The binder covers a patch of the flagellar assembly factor FliW, from an unclassified Ruminococcus, where aromatic and aliphatic side chains lie among loops carrying polar and acidic residues. The target sequence, which may be one domain of the protein, is: MIIKTRDFGEIEIDEKEIVTFKCPVLGFDEFTKYVVLIDESIGENFGWLQSTEESELCFTLANPKLIGDDYKPIINKDFLNAVGGSYDEMWLVAVINEDVSNSKVNLKSPIIINTKEKLGAQAISESPLPVRYQLFSGKESE

The binder is a nanobody that starts as: QVQLVESGGGLVQAGGSLRLSCAASGSSYRIAIAGWYRQAPGKQRELVAAIAFGTKTSYADSVKGRFTLSRDNAKNTVYLQMNSLKPEDTAVYYCNVNIDGNYWGQGTQVTVSS

Folding the sequences together gives this model.
């Protein structure tokens, strides 16, 4: 199918790749259908969660490994059940600011996806993690 | 294996210029995000310039208008052009890039004499 997007123009997507969010992205409860877009030239550490329902709704995604191996959010059973009992992808929502140095990543509320069932959720971790983590922090911790 | 090669540091008089480069090799992926950081002795490392997803750039207030971050996708290299250098710009400069992981350069010394 062809969808219109603000940032990528018209794109063709496979309807089988549409992810249904049973626990919506926070603040966007009315939109439940998304596709994950990858730019192969930069690999899979960044992506975009593009709504198939609203052309202007798109979230930048960052791979949790960018934070480090110590990032281990606690995801409770309600969120696991929302994606069919397990997940095989996790993404962090990033806000890339016009002043790039102010860009933030939400460590508290990761996105989990079961790619076999095409179910998604924005979980809320029970861990004391920041919602507005500095993307360009300068920390030496890897 | 990704390897970063930093170059372009050295000793320069106040008011002079240097161009730092940070070249990535060992991956077919282009740099998605990058930052130049600096650390003076006894101080915390600070972000000097950052670039994300092609053309979005920003600079620390202390270097805005004097430093310019750019990149060459064909060479998978980021540059920091440093003009009108001041003694307070003296530091070790590090590039940090994201390709298929997060990588730090070894650091290059910049010394600005008065």
């Amino acid at each position: 199918m062809i969808i219109k997007t603000r940032d990528f123009g018209e794109i063709e997507i496979d309807e089988k790749e549409i992810v249904t969010f049973k626990c919506p992205v926070l603040g966007f409860d009315e939109f439940t259908k998304y596709v994950v877009l990858i730019d192969e030239s930069i690999g899979e550490n960044f992506g975009w969660l593009q709504s198939t329902e609203e052309s202007e709704l798109c979230f930048t995604l960052a791979n949790p490994k960018l934070i480090g191996d110590d990032y281990k959010p606690i995801i409770n059973k309600d969120f696991l059940n929302a994606v069919g009992g397990s997940y095989d992808e996790m993404w962090l929502v990033a806000v890339i600011n016009e002043d790039v140095s102010n860009s933030k990543v939400n460590l508290k509320s990761p996105i989990i996806i079961n790619t076999k069932e095409k179910l998604g959720a924005q979980a809320i971790s029970e861990s004391p993690l920041p919602v507005r983590y500095q993307l360009f922090s300068g920390k030496e911790s890897e | 294996q990704v390897q970063l090669v930093e170059s372009g540091g050295g000793l320069v008089q106040a008011g002079g210029s240097l161009r730092l480069s940070c070249a990535a090799s060992g991956s077919s992926y282009r740099i998605a995000i990058a930052g130049w950081y600096r650390q003076a002795p006894g101080k915390q490392r600070e972000l000097v310039a950052a670039i994300a997803f092609g053309t979005k750039t920003s600079y620390a207030d202390s270097v805005k208008g004097r430093f310019t971050l750019s990149r060459d996708n064909a060479k998978n290299t980021v540059y920091l052009q440093m003009n009108s250098l001041k003694p307070e710009d003296t530091a070790v400069y590090y590039c940090n890039v994201n390709i298929d992981g997060n990588y730090w350069g070894q650091g290059t010394q910049v010394t600005v004499s008065s």

Residues are numbered sequentially along each chain, not by an antibody scheme. Every structure and every effect on binding described here is computed rather than measured. At the outset, the binder's CDR1 lies against target S41, I42 and F46, CDR2 reaches target I96, D99 and V100, and both loops meet target F136. This nanobody is the first working design, and each variant is compared with the working design it is made from.

What happens when S28T, I33F, S58Y and D100E are combined? The variant scores below the starting design and is set aside. Beforehand, binder I33 rests on target F46, L135 and F136, binder S58 hydrogen-bonds to target D99 and S101, and binder D100 has a backbone hydrogen bond to target N45. Binder S28 only grazes the target. The variant cannot be placed reliably, so the responsible mutation is unknown.

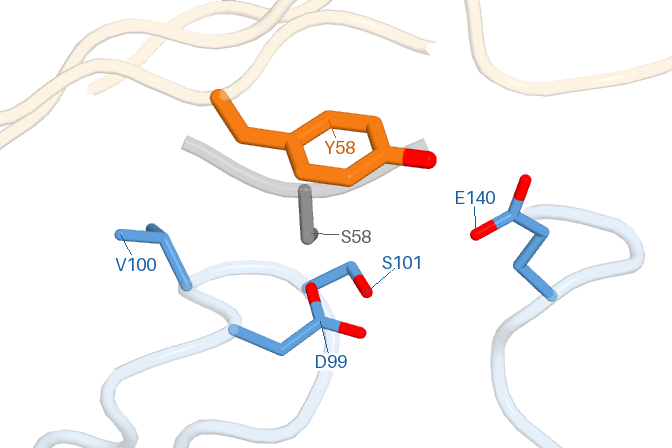
S58Y is shown with target D99, V100, S101 and E140, with the old side chain gray, the new one orange and target residues blue. These views use one predicted model apiece and draw its polar contacts as dashes; a bond that most other predictions lack is treated as absent in the text.

How does Y29D in CDR1 fare? It is predicted to stabilize the complex. The tyrosine lies against target S41, I42 and G43, whereas the aspartate forms a salt bridge with target K65, close to the like charge of target E44. The pose shifts: binder R30 loses its bonds to target D39 and S41, while binder A32 gains target N45 and L66, and binder A52 gains target F136. The new charge pair and packing apparently outweigh the losses, and Y29D is kept.

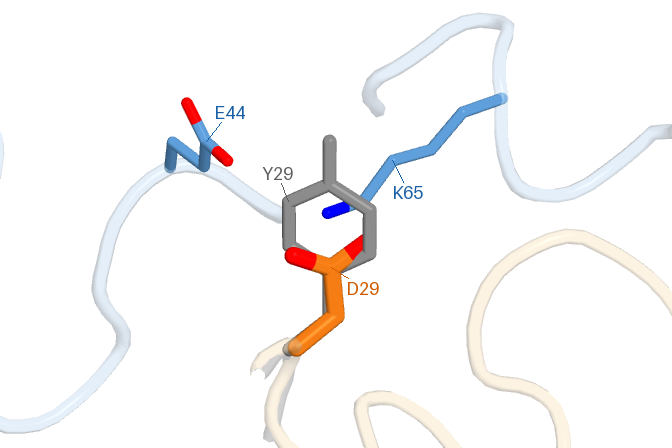
Y29D appears with target E44 and K65, the two binders superimposed.

What do I31P and I33V do in the same loop? Together they are computed to be highly unfavorable, and neither is kept. Binder I31 has no steady target contact, but proline could distort the loop, and valine shortens the side chain that meets target F46, L135 and F136. No dependable pose emerges to support either inference.

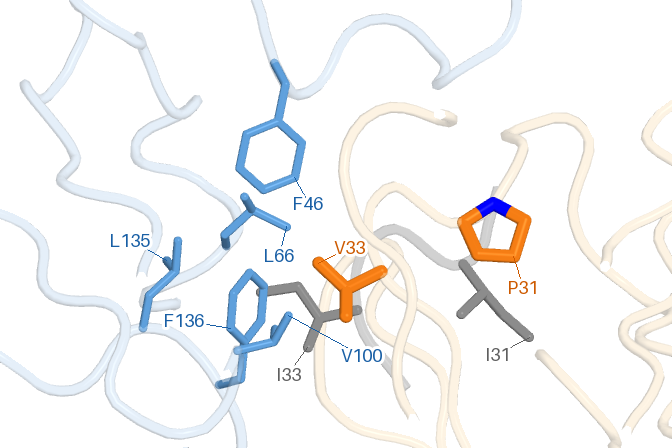
I31P and I33V are shown with target F46, L66, V100, L135 and F136.

And S58I, in CDR2? By the model, this variant is far less likely to bind, so serine stays. Serine hydrogen-bonds to target D99 and the backbone of target V100. The variant's pose is uncertain, but a branched side chain without a hydroxyl plausibly suits this polar spot poorly.

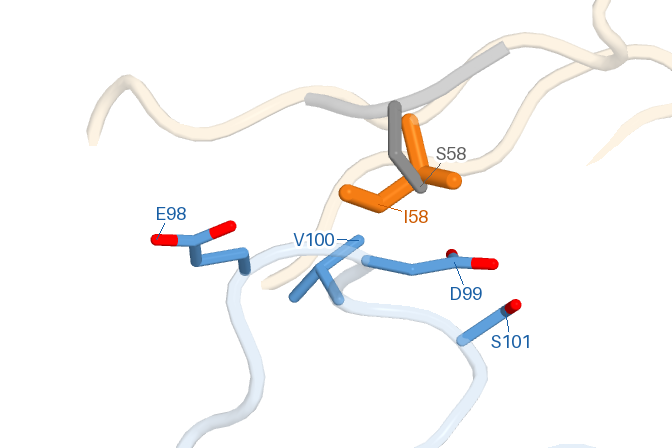
S58I is drawn beside target E98, D99, V100 and S101.

What follows from A32G, A34K, I51S and G54S? The variant scores far below the working design and is dropped. Glycine removes the methyl group of binder A32, which sits against target N45, F46 and L66. The other three positions make only glancing contact, though their mutations might disturb the nanobody's own packing. With no settled pose, these effects cannot be separated.

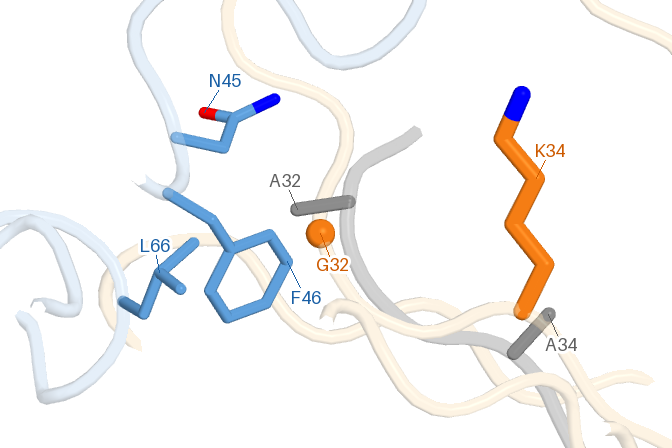
A32G and A34K appear with target N45, F46 and L66.

How about I33L with G54L? The pair is predicted to destabilize the complex greatly and is not carried forward. Leucine reshapes the side chain facing target F46, L135 and F136, while G54L adds bulk where glycine skims target I42 and F46. Either could spoil the fit, but the variant has no reliable structure to show it.

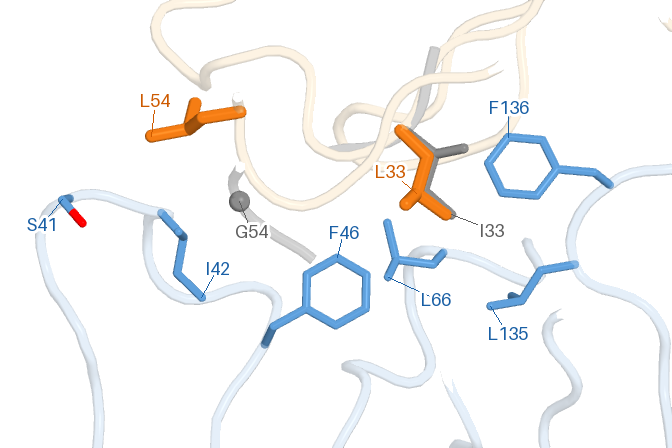
I33L and G54L are shown with target S41, I42, F46, L66, L135 and F136.

What does N98E do in CDR3? It is computed to be strongly unfavorable and is discarded. The asparagine lies against target L66 and hydrogen-bonds to its backbone. A glutamate side chain cannot donate a hydrogen bond and brings a charge beside a leucine, which may explain why no clear pose is found.

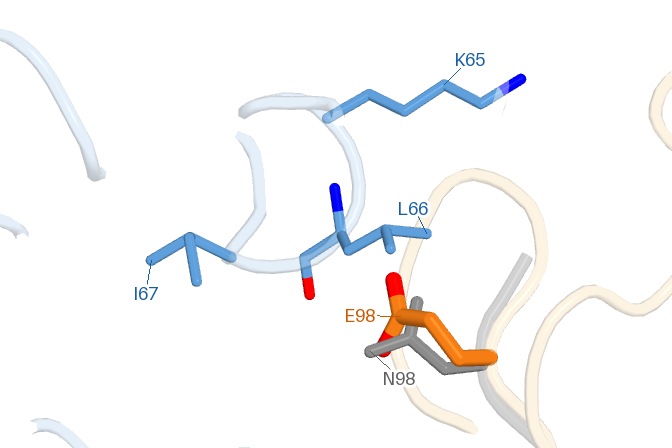
N98E is drawn with target K65, L66 and I67.

What if CDR3 takes N98H and N102I instead? This variant is more likely to bind, by the model, and becomes the working design. Histidine, which can donate a hydrogen bond, preserves both interactions with target L66. Binder position 102 trades a hydrogen bond to target S137 for light contact with target L66, I67 and Y133. In the framework, binder Y37 and L47 gain target G138 and S101, respectively, and binder R45 forms a salt bridge with target E140. Binder A32 loses target N45, and binder S58 its bond to target V100. Neither mutation can be credited alone.

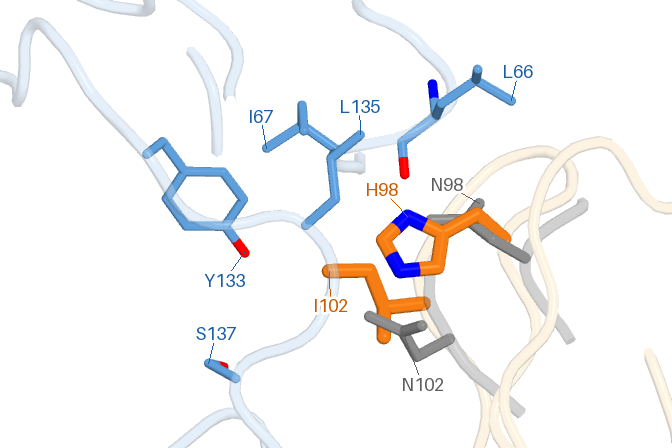
N98H and N102I appear with target L66, I67, Y133, L135 and S137.

How do two aromatic mutations, I33F and A50Y, turn out? The variant scores far below the working design, which stays as it is. Binder I33 and A50 both already touch target F136, so larger rings may crowd it. That remains a guess, since the variant cannot be positioned with confidence.

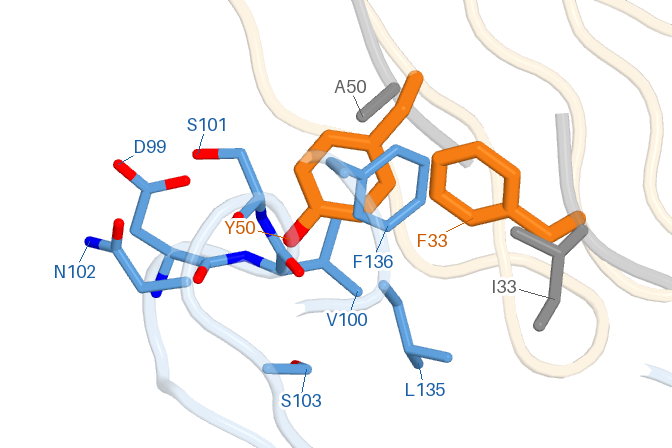
I33F and A50Y are shown with target D99, V100, S101, N102, S103, L135 and F136.

What comes of changing CDR2 with A52I, F53V, T55K and S58Y? The combination is computed to be favorable, and all four are kept. Binder A52 packs against target F136 alone, whereas isoleucine also reaches target F46, I96 and V100. Binder F53 spans target F46, T60, A94, I96, V100 and L135, while valine meets just target I42, so position 52 seems to take over much of the hydrophobic work.

Binder T55 has no steady contact, but lysine lies along target I96 and V100. Binder Y58 rests against target D99 and S101 in place of serine's hydrogen bonds. Elsewhere, binder A32 exchanges target F46 for N45, binder K56 gains a salt bridge to target E98 while leaving target I96, and binder R45 loses its salt bridge.

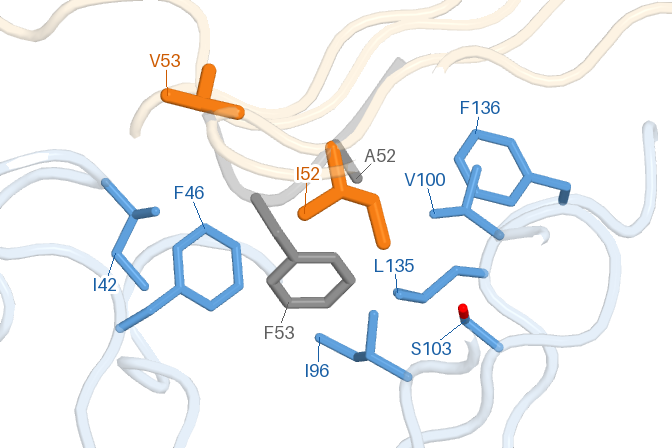
A52I and F53V appear on superimposed binders with target I42, F46, I96, V100, S103, L135 and F136.

What is the effect of Y58Q? A large destabilization of the complex is predicted, so tyrosine remains. No trustworthy pose results, but flexible glutamine may reproduce neither the ring's flat contact with target D99 and S101 nor serine's short-range hydrogen bonds.

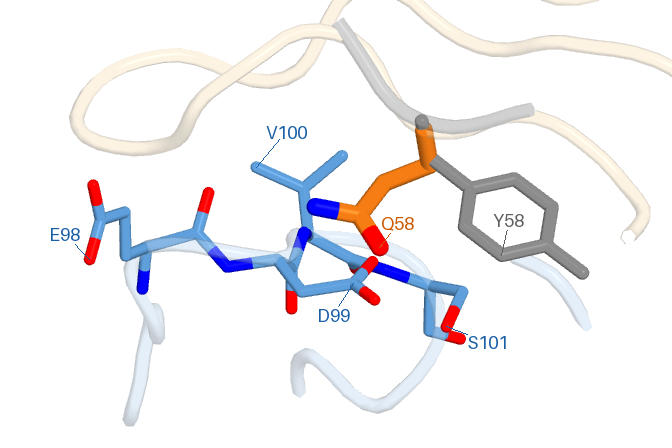
Y58Q is drawn beside target E98, D99, V100 and S101.

And the reversal I52A? By the model, it makes binding far less likely, and isoleucine is retained. Packing against target F46, I96, V100 and F136 dwindles to a brush with I96 and V100. Binder V53 picks up target F46 and I96, but binder K55 loses its packing. With binder F53 gone, the bulk at position 52 appears necessary to cover this patch.

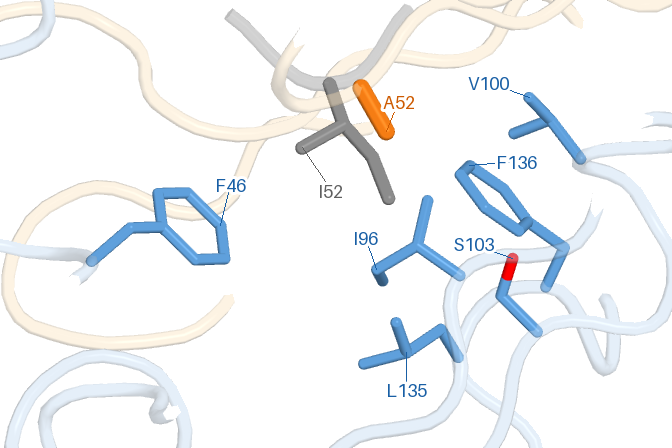
I52A is shown with target F46, I96, V100, S103, L135 and F136.

How does V53I compare? It scores below the working design and is not adopted. The side chain moves from target I42 to target F46, W48 and I96, and binder Y58 gains target V100. However, binder K55 loses target I96 and V100, and binder K56 its salt bridge. The extra carbon may cost its neighbors more than it contributes.

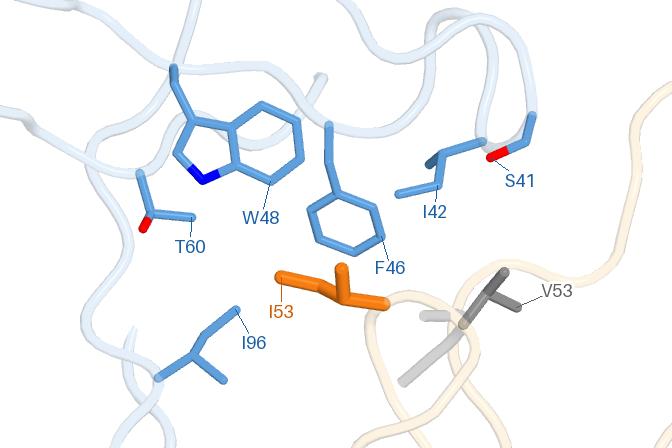
V53I appears with target S41, I42, F46, W48, T60 and I96.

What happens with G101Y in CDR3? The mutation is computed to be very unfavorable, so glycine stays. Binder G101 makes a backbone-to-backbone hydrogen bond with target K65. The variant's placement is unresolved, but a large ring could block that close approach or alter the loop's shape.

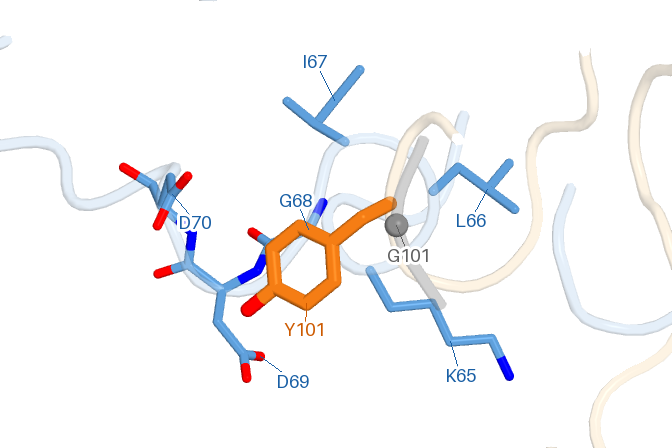
G101Y is drawn with target K65, L66, I67, G68, D69 and D70.

Where does I102V leave the design? It scores about level with the working design, which keeps isoleucine. Both side chains rest on target I67, suggesting that either size serves. The salt bridge from binder K56 to target E98 disappears without evident cost.

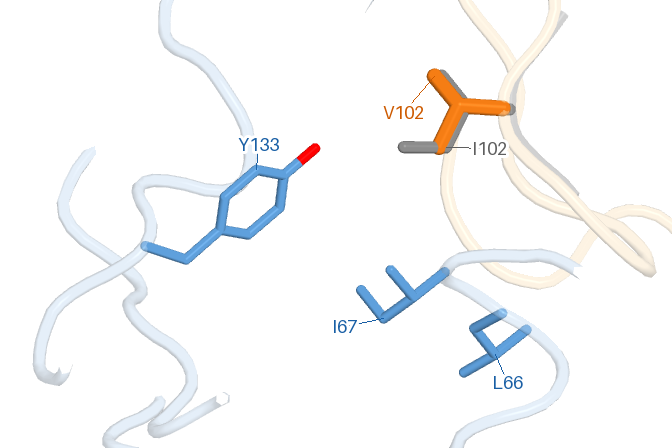
I102V is shown with target L66, I67 and Y133.

What does I51M do in CDR2? It is predicted to stabilize the complex and is kept. Isoleucine grazes target V100 and F136, and methionine only the latter. Binder V53 gains target F46, while binder A32 loses target L66 and binder K56 its salt bridge. These contacts do not readily explain the gain.

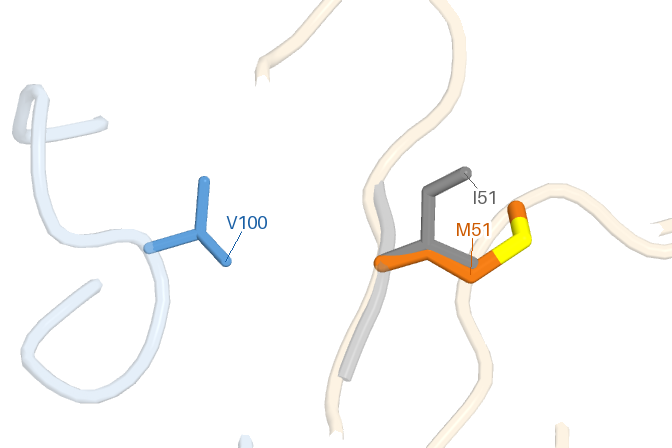
I51M appears with target V100.

This variant is the best overall and is far more likely to bind than the start, by the model. It carries Y29D, I51M, A52I, F53V, T55K, S58Y, N98H and N102I: QVQLVESGGGLVQAGGSLRLSCAASGSSDRIAIAGWYRQAPGKQRELVAAMIVGKKTYYADSVKGRFTLSRDNAKNTVYLQMNSLKPEDTAVYYCNVHIDGIYWGQGTQVTVSS

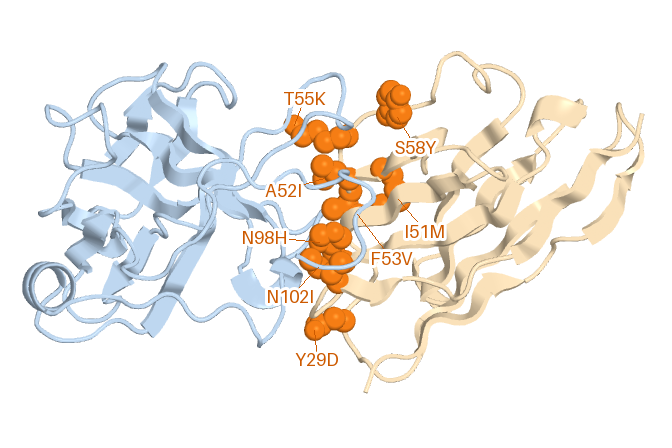
The whole final complex has the target in pale blue, the binder in pale orange and side chains that differ from the start as orange spheres.

The predictions favor a binder that covers target F46, I96, V100, L135 and F136 with fitted hydrophobic side chains, chiefly binder I33 and I52. Beside I52, they prefer valine to isoleucine at 53, and methionine to isoleucine at 51. Binder position 58, facing target D99 and S101, accommodates tyrosine or serine, each in its own setting. Along target K65 to I67, the favored binder has aspartate at 29, a hydrogen-bond donor at 98, glycine at 101 and isoleucine or valine at 102. Its framework Y37, R45 and W104 cover target G138 to E140.

The predictions argue against isoleucine or glutamine at binder position 58, glutamate at 98, tyrosine at 101, and alanine at 52 when 53 is valine. Every variant that replaces binder I33 also scores lower, though always alongside other mutations, so keeping it is a cautious choice whose individual benefit is untested.